# Substitutions in a nanobody against a DUF5333 protein

The target is a DUF5333 domain-containing protein from Rhodobacterales.

Target sequence: MTLRPLCLTLAALLTSAPAFADLKDERRISEGLITVGIAYEISEVCPDISARKIRGLRYLLALKSAASGLGYSSDEIDAYIDDDVEKDRLEVIARQRLAALGARKGDVAAHCAVGRAQVAQDTQVGRLLNPR

Starting nanobody, numbered sequentially along the chain: EVQLVESGGGLVQPGGSLRLSCTTSTSLGFVNRGGWYRQAPGKQRELVASINSGGSTNYADSMKGRFTISRDNARNTVFLEMNNLTTEDTAVYYCNAKVLSFKSGTSDYWGQGTQVTVSS

Modelled complex:
Amino acid sequence: MTLRPLCLTLAALLTSAPAFADLKDERRISEGLITVGIAYEISEVCPDISARKIRGLRYLLALKSAASGLGYSSDEIDAYIDDDVEKDRLEVIARQRLAALGARKGDVAAHCAVGRAQVAQDTQVGRLLNPR
Amino acid sequence: EVQLVESGGGLVQPGGSLRLSCTTSTSLGFVNRGGWYRQAPGKQRELVASINSGGSTNYADSMKGRFTISRDNARNTVFLEMNNLTTEDTAVYYCNAKVLSFKSGTSDYWGQGTQVTVSS
């Protein structure tokens, strides 16, 4: 009387997603890039707020390190950052989020107000900005 | 603005060697990809070699085995070691750097070029 026919191959389900491994689908990375894009746009539009450029570059390096920690090669990461199509897609998202925050294209005062709110709230966007 | 300064060009005999240096005014940690291009008279500028921040290299097919690109982060310098030079390697060699940009990408910077002349 043997009631142990087979150990099911449940392990096969764990490999059903060689799941890609596409940096555009890594939300931690793309959200970080959108954050930089929002801060950049505020600093370009609002004359009273400047970008903390070195802090921004260090944040970008931290995002590259995060992508490497997820298993992406340096060639894959560089190709992603240099991809003009992906850059354009993320810029559209950044503009949409600024509009949702009240900073519509062409509205300088709204961009300044959003930027100051981000700084006051100590958001990641705010940490990339220097008001005044 | 990032500045790139090339050095190490000059006159060399066929079969000889040269080492080109490109020193950047920014930390190489912000340089996503550094590279060397060349332009011979009457020809288009062409890639010779490039190296990314992780050390991954790319060589034009005709350069493989003769040229070696490397980087030294402590000196903010990208090197091109050129061996077994021929007259066909005579060109102006330009350093290029794709530097991380606050605008969620990279910006390209170019040096002014250094002349390499291979002649008996």
């Amino acid at each position: 009387m043997t009631l142990r026919p087979l150990c099911l191959t449940l392990a096969a389900l764990l490999t059903s997603a060689p799941a890609f491994a596409d940096l555009k689908d890594e939300r931690r990375i793309s959200e970080g890039l959108i954050t930089v894009g929002i801060a950049y746009e505020i600093s370009e539009v609002c004359p009273d707020i400047s970008a903390r450029k070195i802090r921004g570059l260090r944040y970008l390096l931290a995002l590259k390190s995060a992508a490497s920690g997820l298993g992406y090669s340096s060639d894959e990461i560089d190709a992603y950052i240099d991809d003009d199509v992906e850059k354009d897609r993320l810029e559209v998202i950044a503009r949409q989020r600024l509009a949702a925050l009240g900073a519509r294209k062409g509205d300088v005062a709204a961009h300044c107000a959003v930027g100051r709110a981000q700084v006051a709230q100590d958001t990641q966007v705010g940490r990339l900005l220097n008001p005044r | 603005e990032v500045q790139l300064v090339e050095s190490g060009g000059g006159l060399v005999q066929p079969g000889g060697s040269l080492r080109l240096s490109c020193t950047t005014s920014t930390s190489l940690g912000f340089v996503n990809r550094g590279g060397w291009y060349r332009q011979a008279p009457g020809k288009q500028r062409e890639l010779v070699a490039s190296i990314n921040s992780g050390g991954s290299t790319n060589y034009a097919d005709s350069m493989k085995g003769r040229f070696t690109i490397s980087r030294d982060n402590a000196r903010n310098t990208v090197f091109l070691e050129m061996n077994n030079l021929t007259t066909e390697d005579t060109a102006v060699y330009y350093c290029n750097a794709k530097v991380l940009s606050f605008k969620s990408g990279t910006s390209d910077y170019w040096g002014q070029g250094t002349q390499v002349t291979v002649s008996s």

All structures here are computed models, and the binding outcomes are predictions drawn from them, not measurements.

## Round 1: Phe30Tyr and Asn32Leu

In the binder's CDR1, Phe30 rests against target Leu57 and Leu61, while Asn32 hydrogen-bonds to target Lys64 and Asp78. Our calculations indicate that Phe30Tyr with Asn32Leu favors complex formation, and this design becomes the baseline.

Tyr30 keeps both leucine contacts, and Leu32 lies against target Lys64, Asp78 and Ile81. Added nonpolar contact may outweigh the lost hydrogen bonds, though neither substitution can be credited alone.

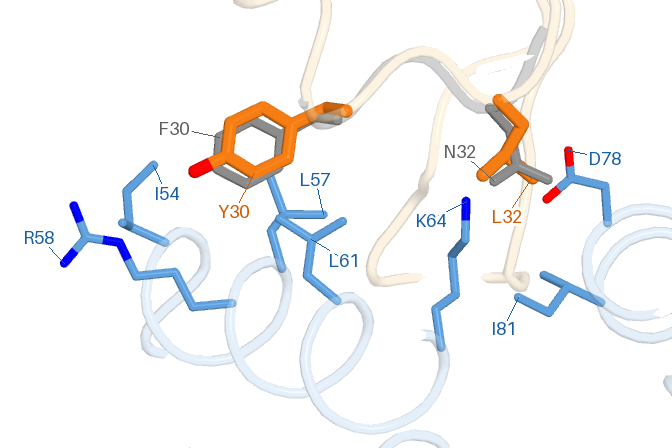
Phe30Tyr and Asn32Leu, with old side chains in gray, new ones in orange, and target residues including Leu57, Leu61, Lys64 and Asp78 in blue. Throughout, dashed lines are the polar contacts of just the one model drawn; the discussion ignores those that don't recur across predictions.

## Round 2: Tyr30Asn and Thr106Phe

Tyr30 covers the two target leucines. Thr106, in CDR3, touches target Ile81 and hydrogen-bonds to Asp82 and Lys87. Versus the baseline, Tyr30Asn with Thr106Phe is predicted to bind far worse.

The variant has no reliably modeled placement, so its contacts are unknown. Losing both a packing ring and a hydrogen-bonding hydroxyl is a plausible cause.

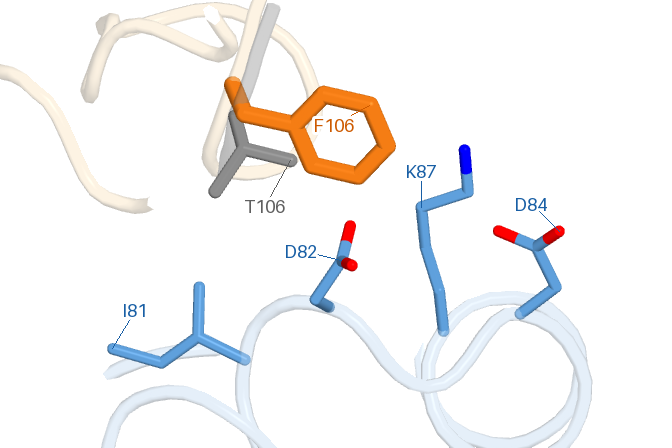
Thr106Phe beside target Ile81, Asp82 and Lys87.

## Round 3: Leu32Phe and Phe102Trp

Leu32 contacts target Lys64, Asp78 and Ile81. Phe102, in CDR3, sits among target Val36, Ala39, Tyr40, Ala51, Gly56 and Leu128. In the models, enlarging both appears to compromise binding.

Phe32 trades target Lys64 for Asp82, and Trp102 trades target Gly56 and Leu128 for Lys53. One or both may be too bulky to sit as before.

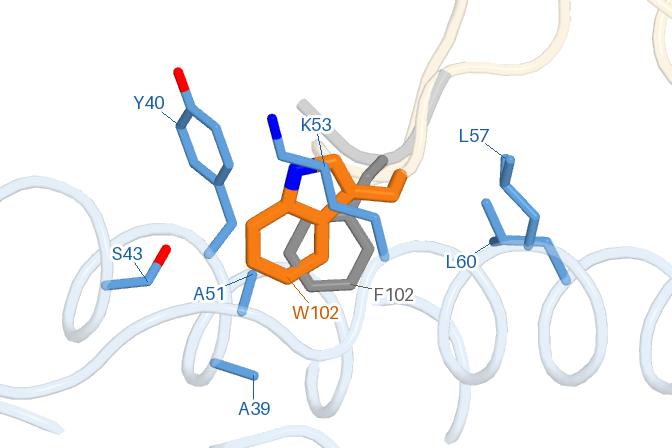
Phe102Trp among target Ala39, Tyr40, Ala51 and Lys53.

## Round 4: Tyr30Asn and Phe102Tyr

Both original rings meet largely nonpolar target surfaces, Tyr30 at Leu57 and Leu61, and Phe102 around Val36. The calculations indicate that this pair of substitutions strongly disfavors complex formation.

Asn30 only grazes the leucines, while Tyr102 contacts target Tyr40, Ala51 and Lys53 but loses Val36, among others. Poorer hydrophobic packing at either site could be responsible.

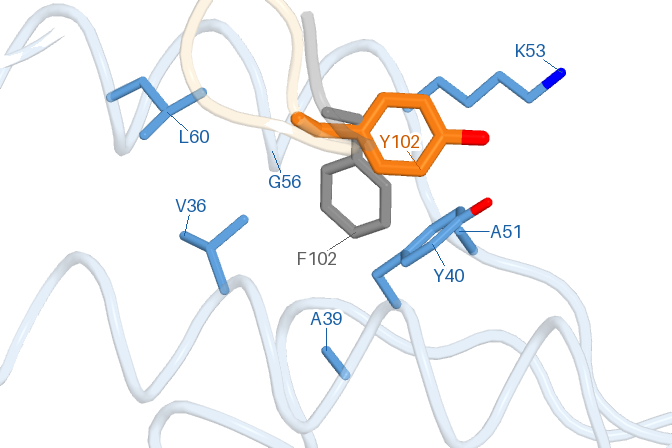
Phe102Tyr with target Val36, Tyr40, Ala51 and Lys53.

## Round 5: Gly105Phe

Gly105, in CDR3, makes only marginal contact with target Ile81. Compared with the baseline, Gly105Phe is predicted to bind better, and it is carried forward.

The new ring settles against Leu33, Val36, Lys87 and Leu90 on the target's helices, and neighboring binder Ser104 gains a hydrogen bond to target Glu91. Phenylalanine probably buries nonpolar surface that glycine cannot reach, outweighing the loss of CDR2 hydrogen bonds to target Ser74 and Asp75.

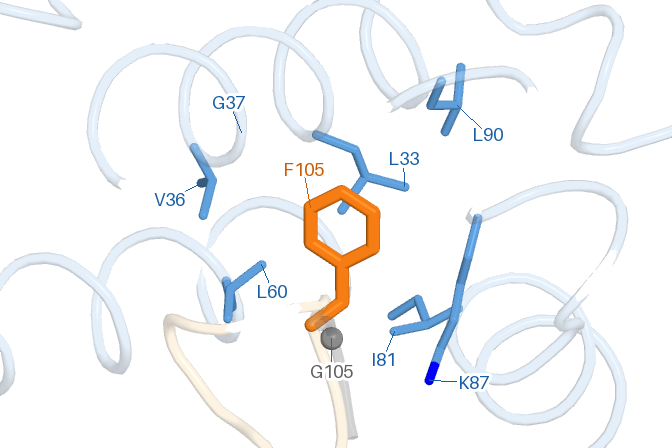
Gly105Phe among target Leu33, Val36, Lys87 and Leu90.

## Round 6: Lys98Glu and Phe102Tyr

Lys98, in CDR3, forms a salt bridge with target Asp82, and Phe102 occupies the patch around target Val36. Per the predictions, these substitutions appear to weaken binding.

Glu98 puts a negative charge beside target Asp82, making repulsion a likely contributor. Tyr102 hydrogen-bonds to the backbone of target Leu128, but binder Ser104 loses its bond to target Glu91.

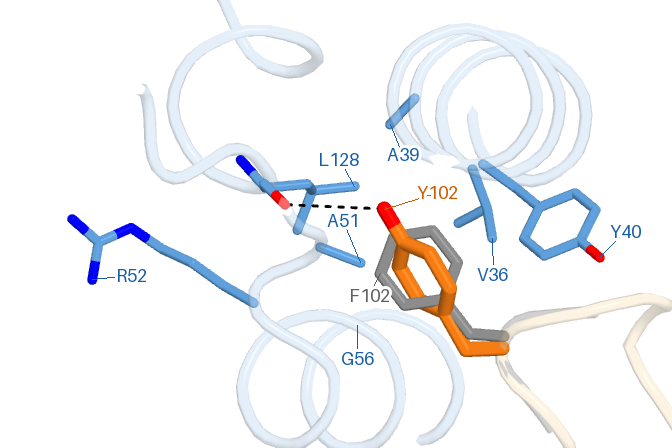
Phe102Tyr with target Val36, Tyr40 and Leu128.

## Round 7: Val31Ile

Val31, in CDR1, has no consistent contact with the target. Our calculations indicate that Val31Ile is neutral toward complex formation, and the baseline keeps valine.

Ile31 finds no lasting partner either. Some contacts shift elsewhere, but the extra carbon probably lies where it matters little.

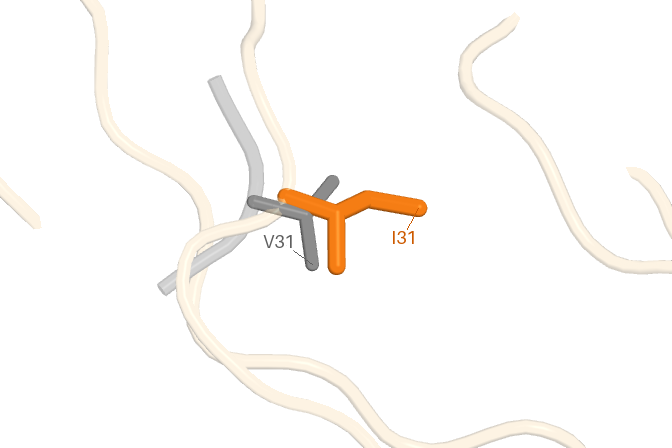
Val31Ile, with no target residue near enough to draw.

## Round 8: Leu100Met and Thr106Glu

Leu100, in CDR3, lies against target Leu60, Leu61 and Lys64, and Thr106 hydrogen-bonds to target Asp82 and Lys87. Versus the baseline, the double substitution is expected to bind far worse.

Met100 exchanges target Lys64 for Leu57. Glu106 forms a salt bridge with target Lys87 but also approaches the negative Asp82. A hydroxyl can partner both charges, whereas a carboxylate repels one. That may explain the drop, although methionine could contribute.

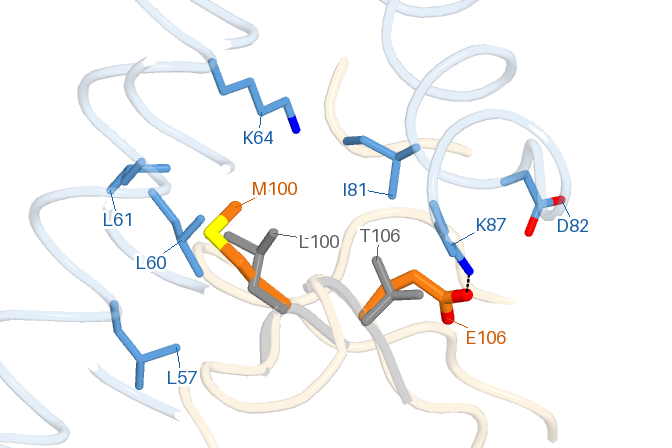
Leu100Met and Thr106Glu with target Leu60, Leu61, Asp82 and Lys87.

## Round 9: Arg33Gln

Arg33, in CDR1, makes a salt bridge with target Asp75. In the models, Arg33Gln appears to be neutral, and arginine stays.

Gln33 has no persistent target contact, so the bridge seems dispensable. Pairing charges often gains little more than it costs to pull them from water.

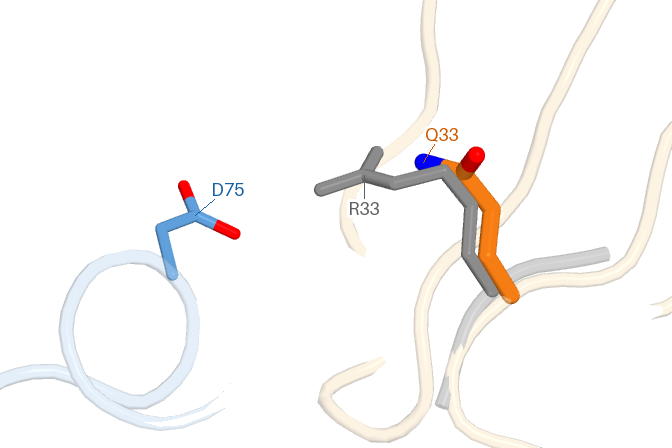
Arg33Gln near target Asp75.

## Round 10: Tyr30Pro and Phe102Tyr

Tyr30 leans on target Leu57 and Leu61, and Phe102 on the patch around target Val36. The calculations indicate that Tyr30Pro with Phe102Tyr disfavors complex formation.

Pro30 scarcely reaches Leu61, and Tyr102 keeps only target Val36, Tyr40, Ala51 and Gly56. Reduced packing is a likely cause, and proline may also constrain CDR1.

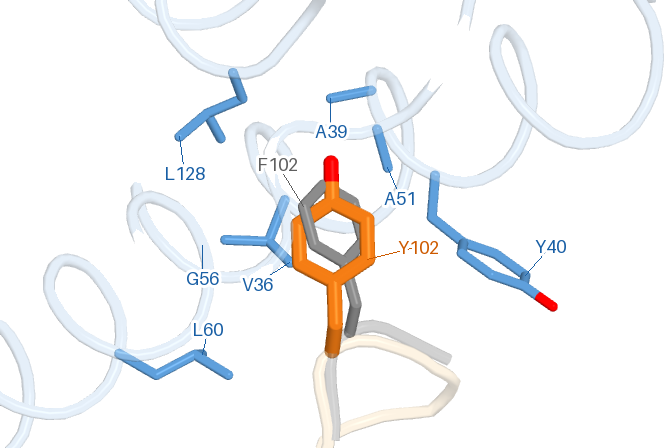
Phe102Tyr beside target Val36, Tyr40, Ala51 and Gly56.

## Round 11: Tyr30Asp and Ser56Leu

Tyr30 covers the target's leucine pair, while Ser56, in CDR2, just brushes target Asp75. Relative to the baseline, Tyr30Asp with Ser56Leu is predicted to bind worse.

Leu56 now rests against Asp75, but Asp30 hardly meets the leucines. Both pairings set a charge near a hydrophobic group, so either could be costly.

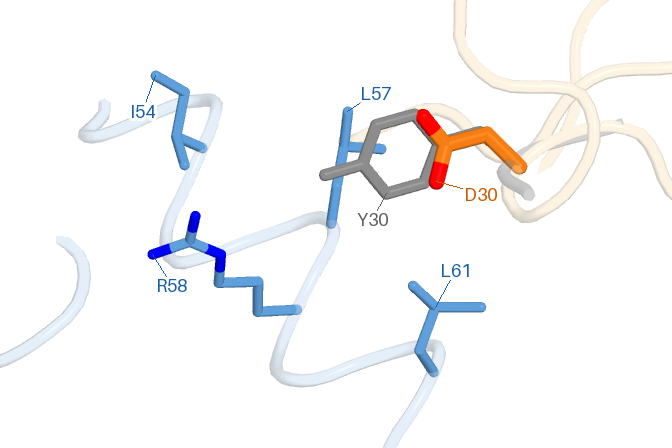
Tyr30Asp with target Ile54, Leu57, Arg58 and Leu61.

## Round 12: Leu100Asp and Phe102Lys

Leu100 contacts target Leu60, Leu61 and Lys64, and Phe102 sits by target Val36 and Tyr40. Per the predictions, making both charged appears to compromise binding severely.

The modeling yields no dependable complex. Presumably these largely nonpolar surfaces cannot repay the cost of burying charges.

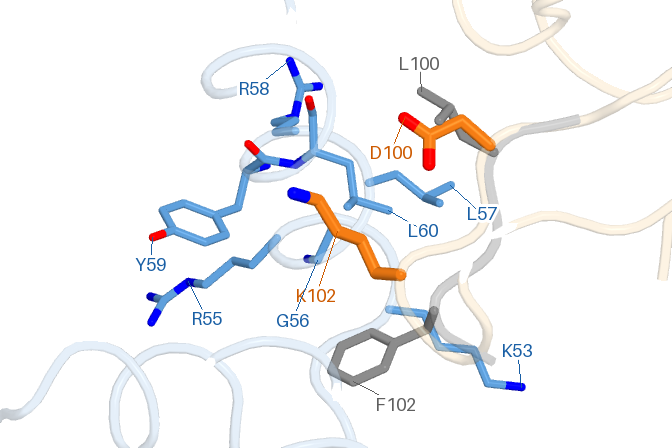
Leu100Asp and Phe102Lys, overlaid on the baseline's pose, with target Lys53, Gly56, Leu57 and Leu60.

## Round 13: Ser101Pro and Thr106Ile

Ser101, in CDR3, lightly touches target Leu57 and Leu60, while Thr106 bonds to target Asp82 and Lys87. Our calculations indicate that these substitutions strongly disfavor complex formation.

The variant's placement is too uncertain to assign contacts. Isoleucine lacks threonine's hydroxyl, and proline may distort the loop.

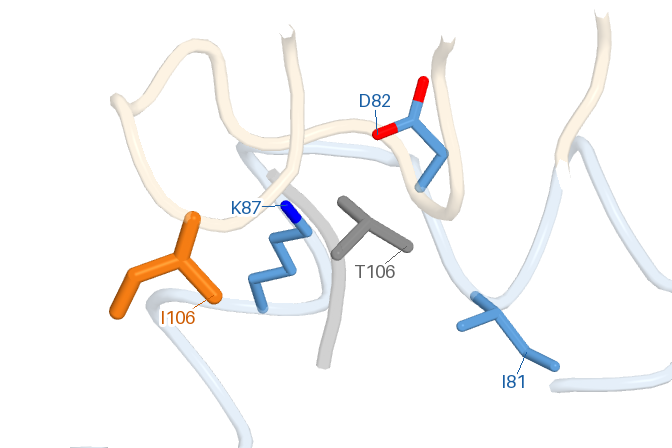
Thr106Ile, overlaid on the baseline's pose, with target Ile81, Asp82 and Lys87.

## Round 14: Gly29Gln and Phe102Leu

Gly29, in CDR1, skims target Leu61. Phe102 touches a broad target patch including Val36, Tyr40, Ala51 and Gly56. Versus the baseline, Gly29Gln with Phe102Leu is predicted to bind better, and both are carried forward.

Gln29 now lies against Leu61, Leu102 retains only Val36 and Gly56, and binder Asn52 regains its hydrogen bond to target Ser74. The gain may come from glutamine's packing or an easier fit for leucine; the contacts do not settle which.

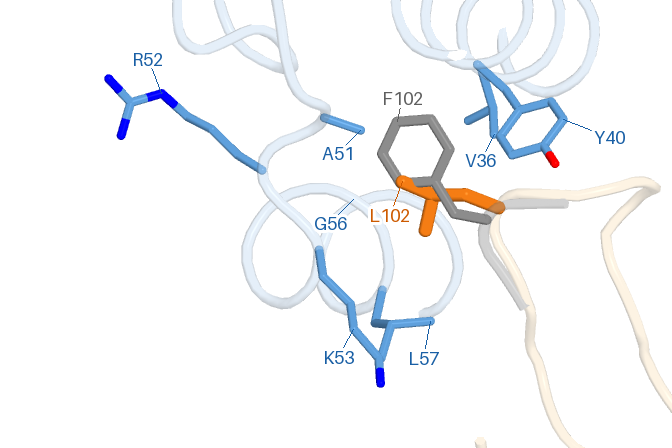
Phe102Leu among target Val36, Tyr40, Ala51 and Gly56.

## Round 15: Ser53Glu and Lys103Gln

Ser53, in CDR2, hydrogen-bonds to target Lys64, and Lys103, in CDR3, rests on target Tyr40. In the models, this pair of substitutions appears to be neutral, so the baseline stands.

Glu53 forms a salt bridge with Lys64, and Gln103 adds a hydrogen bond to Tyr40. Desolvation and the loss of binder Asn52's bond to target Ser74 may cancel these gains.

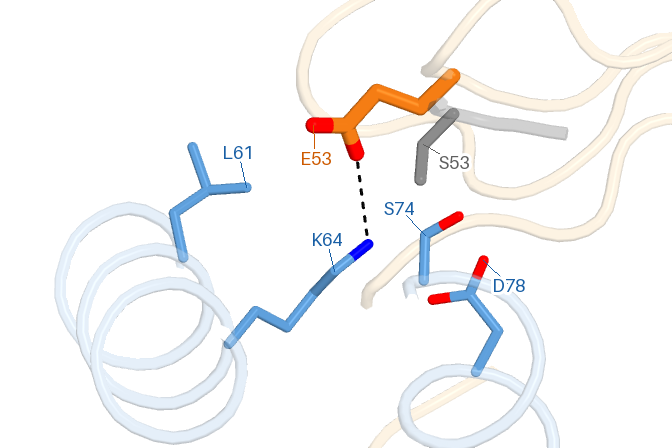
Ser53Glu near target Lys64, Ser74 and Asp78.

## Round 16: Gln29Tyr and Lys103Val

Gln29 contacts target Leu61, and Lys103 contacts target Tyr40. The calculations indicate that Gln29Tyr with Lys103Val disfavors complex formation.

Both new side chains keep the same partners, so the contacts leave this result unexplained.

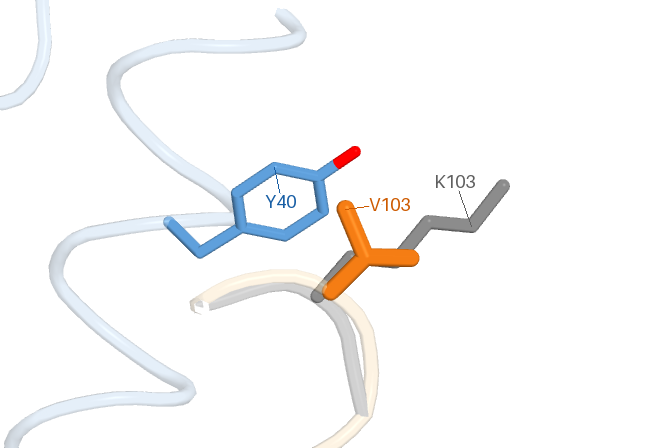
Lys103Val beside target Tyr40.

## Round 17: Ser53Gly

Ser53 makes a hydrogen bond to target Lys64. Compared with the baseline, Ser53Gly is predicted to bind about equally well, and serine is retained.

Gly53 makes no stable contact, which suggests that this bond contributes little.

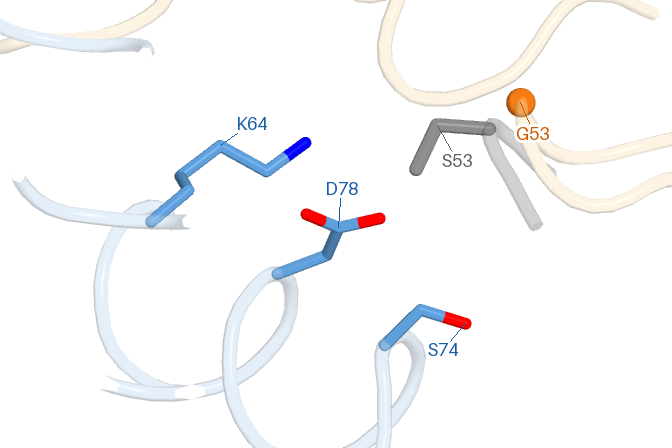
Ser53Gly near target Lys64, Ser74 and Asp78.

## Round 18: Lys98Tyr and Ser101Tyr

Lys98 pairs with the charge of target Asp82, and Ser101 grazes target Leu57 and Leu60. Per the predictions, the two tyrosines appear to compromise binding.

Tyr98 hydrogen-bonds to target Asp82 and Lys87, Tyr101 gains no real packing, and binder Leu100 loses contact with target Lys64. The new bonds may not make up for lysine's salt bridge, though binder Arg33 now forms one with Asp82, so bulk at position 101 could also matter.

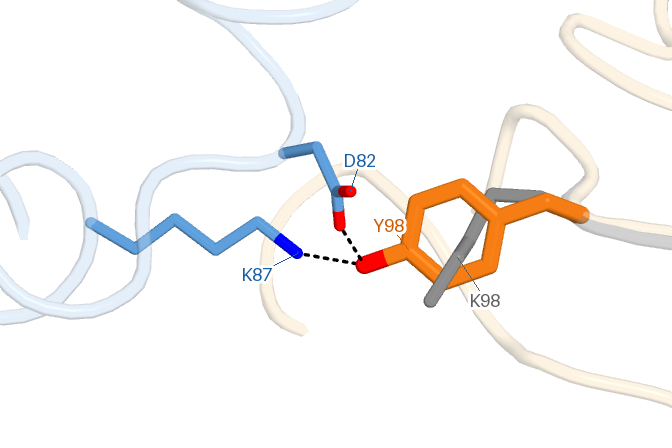
Lys98Tyr with target Asp82 and Lys87.

## The final design

The best design comes from round 14 and carries Gly29Gln, Phe30Tyr, Asn32Leu, Phe102Leu and Gly105Phe. It is predicted to bind far better than the start, with a confidently modeled interface.

Final sequence: EVQLVESGGGLVQPGGSLRLSCTTSTSLQYVLRGGWYRQAPGKQRELVASINSGGSTNYADSMKGRFTISRDNARNTVFLEMNNLTTEDTAVYYCNAKVLSLKSFTSDYWGQGTQVTVSS

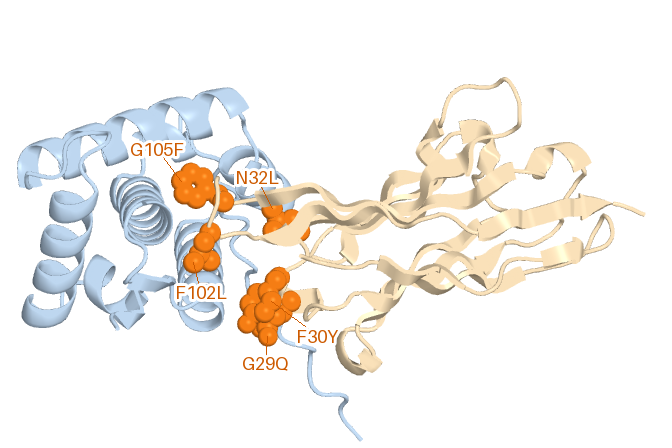
The final complex, with the target in pale blue, the binder in pale orange, and side chains that differ from the start as orange spheres.

## What this target wants from a binder

The predictions favor hydrophobic coverage of the target's helices. The clearest case is binder Phe105 against target Leu33, Val36, Lys87 and Leu90, the only gain traced to a single substitution. Paired substitutions suggest an aromatic ring at binder position 30 and leucine at 100 for the target's Leu57, Leu60 and Leu61, supported by binder Gln29 and Leu32. At 102, they favor leucine or phenylalanine, since every variant with tyrosine, tryptophan or lysine there fares worse.

Around target Asp82 and Lys87, the predictions favor keeping the positive binder Lys98 and the small, hydrogen-bonding Thr106. Binder positions 31, 33 and 53 tolerate the changes tried.

The models argue against small or polar replacements for the ring at 30, charges at 100 and 102, acidic groups near target Asp82, and loss of the hydroxyl at 106. Each of these warnings rests on paired substitutions, so the individual costs remain uncertain.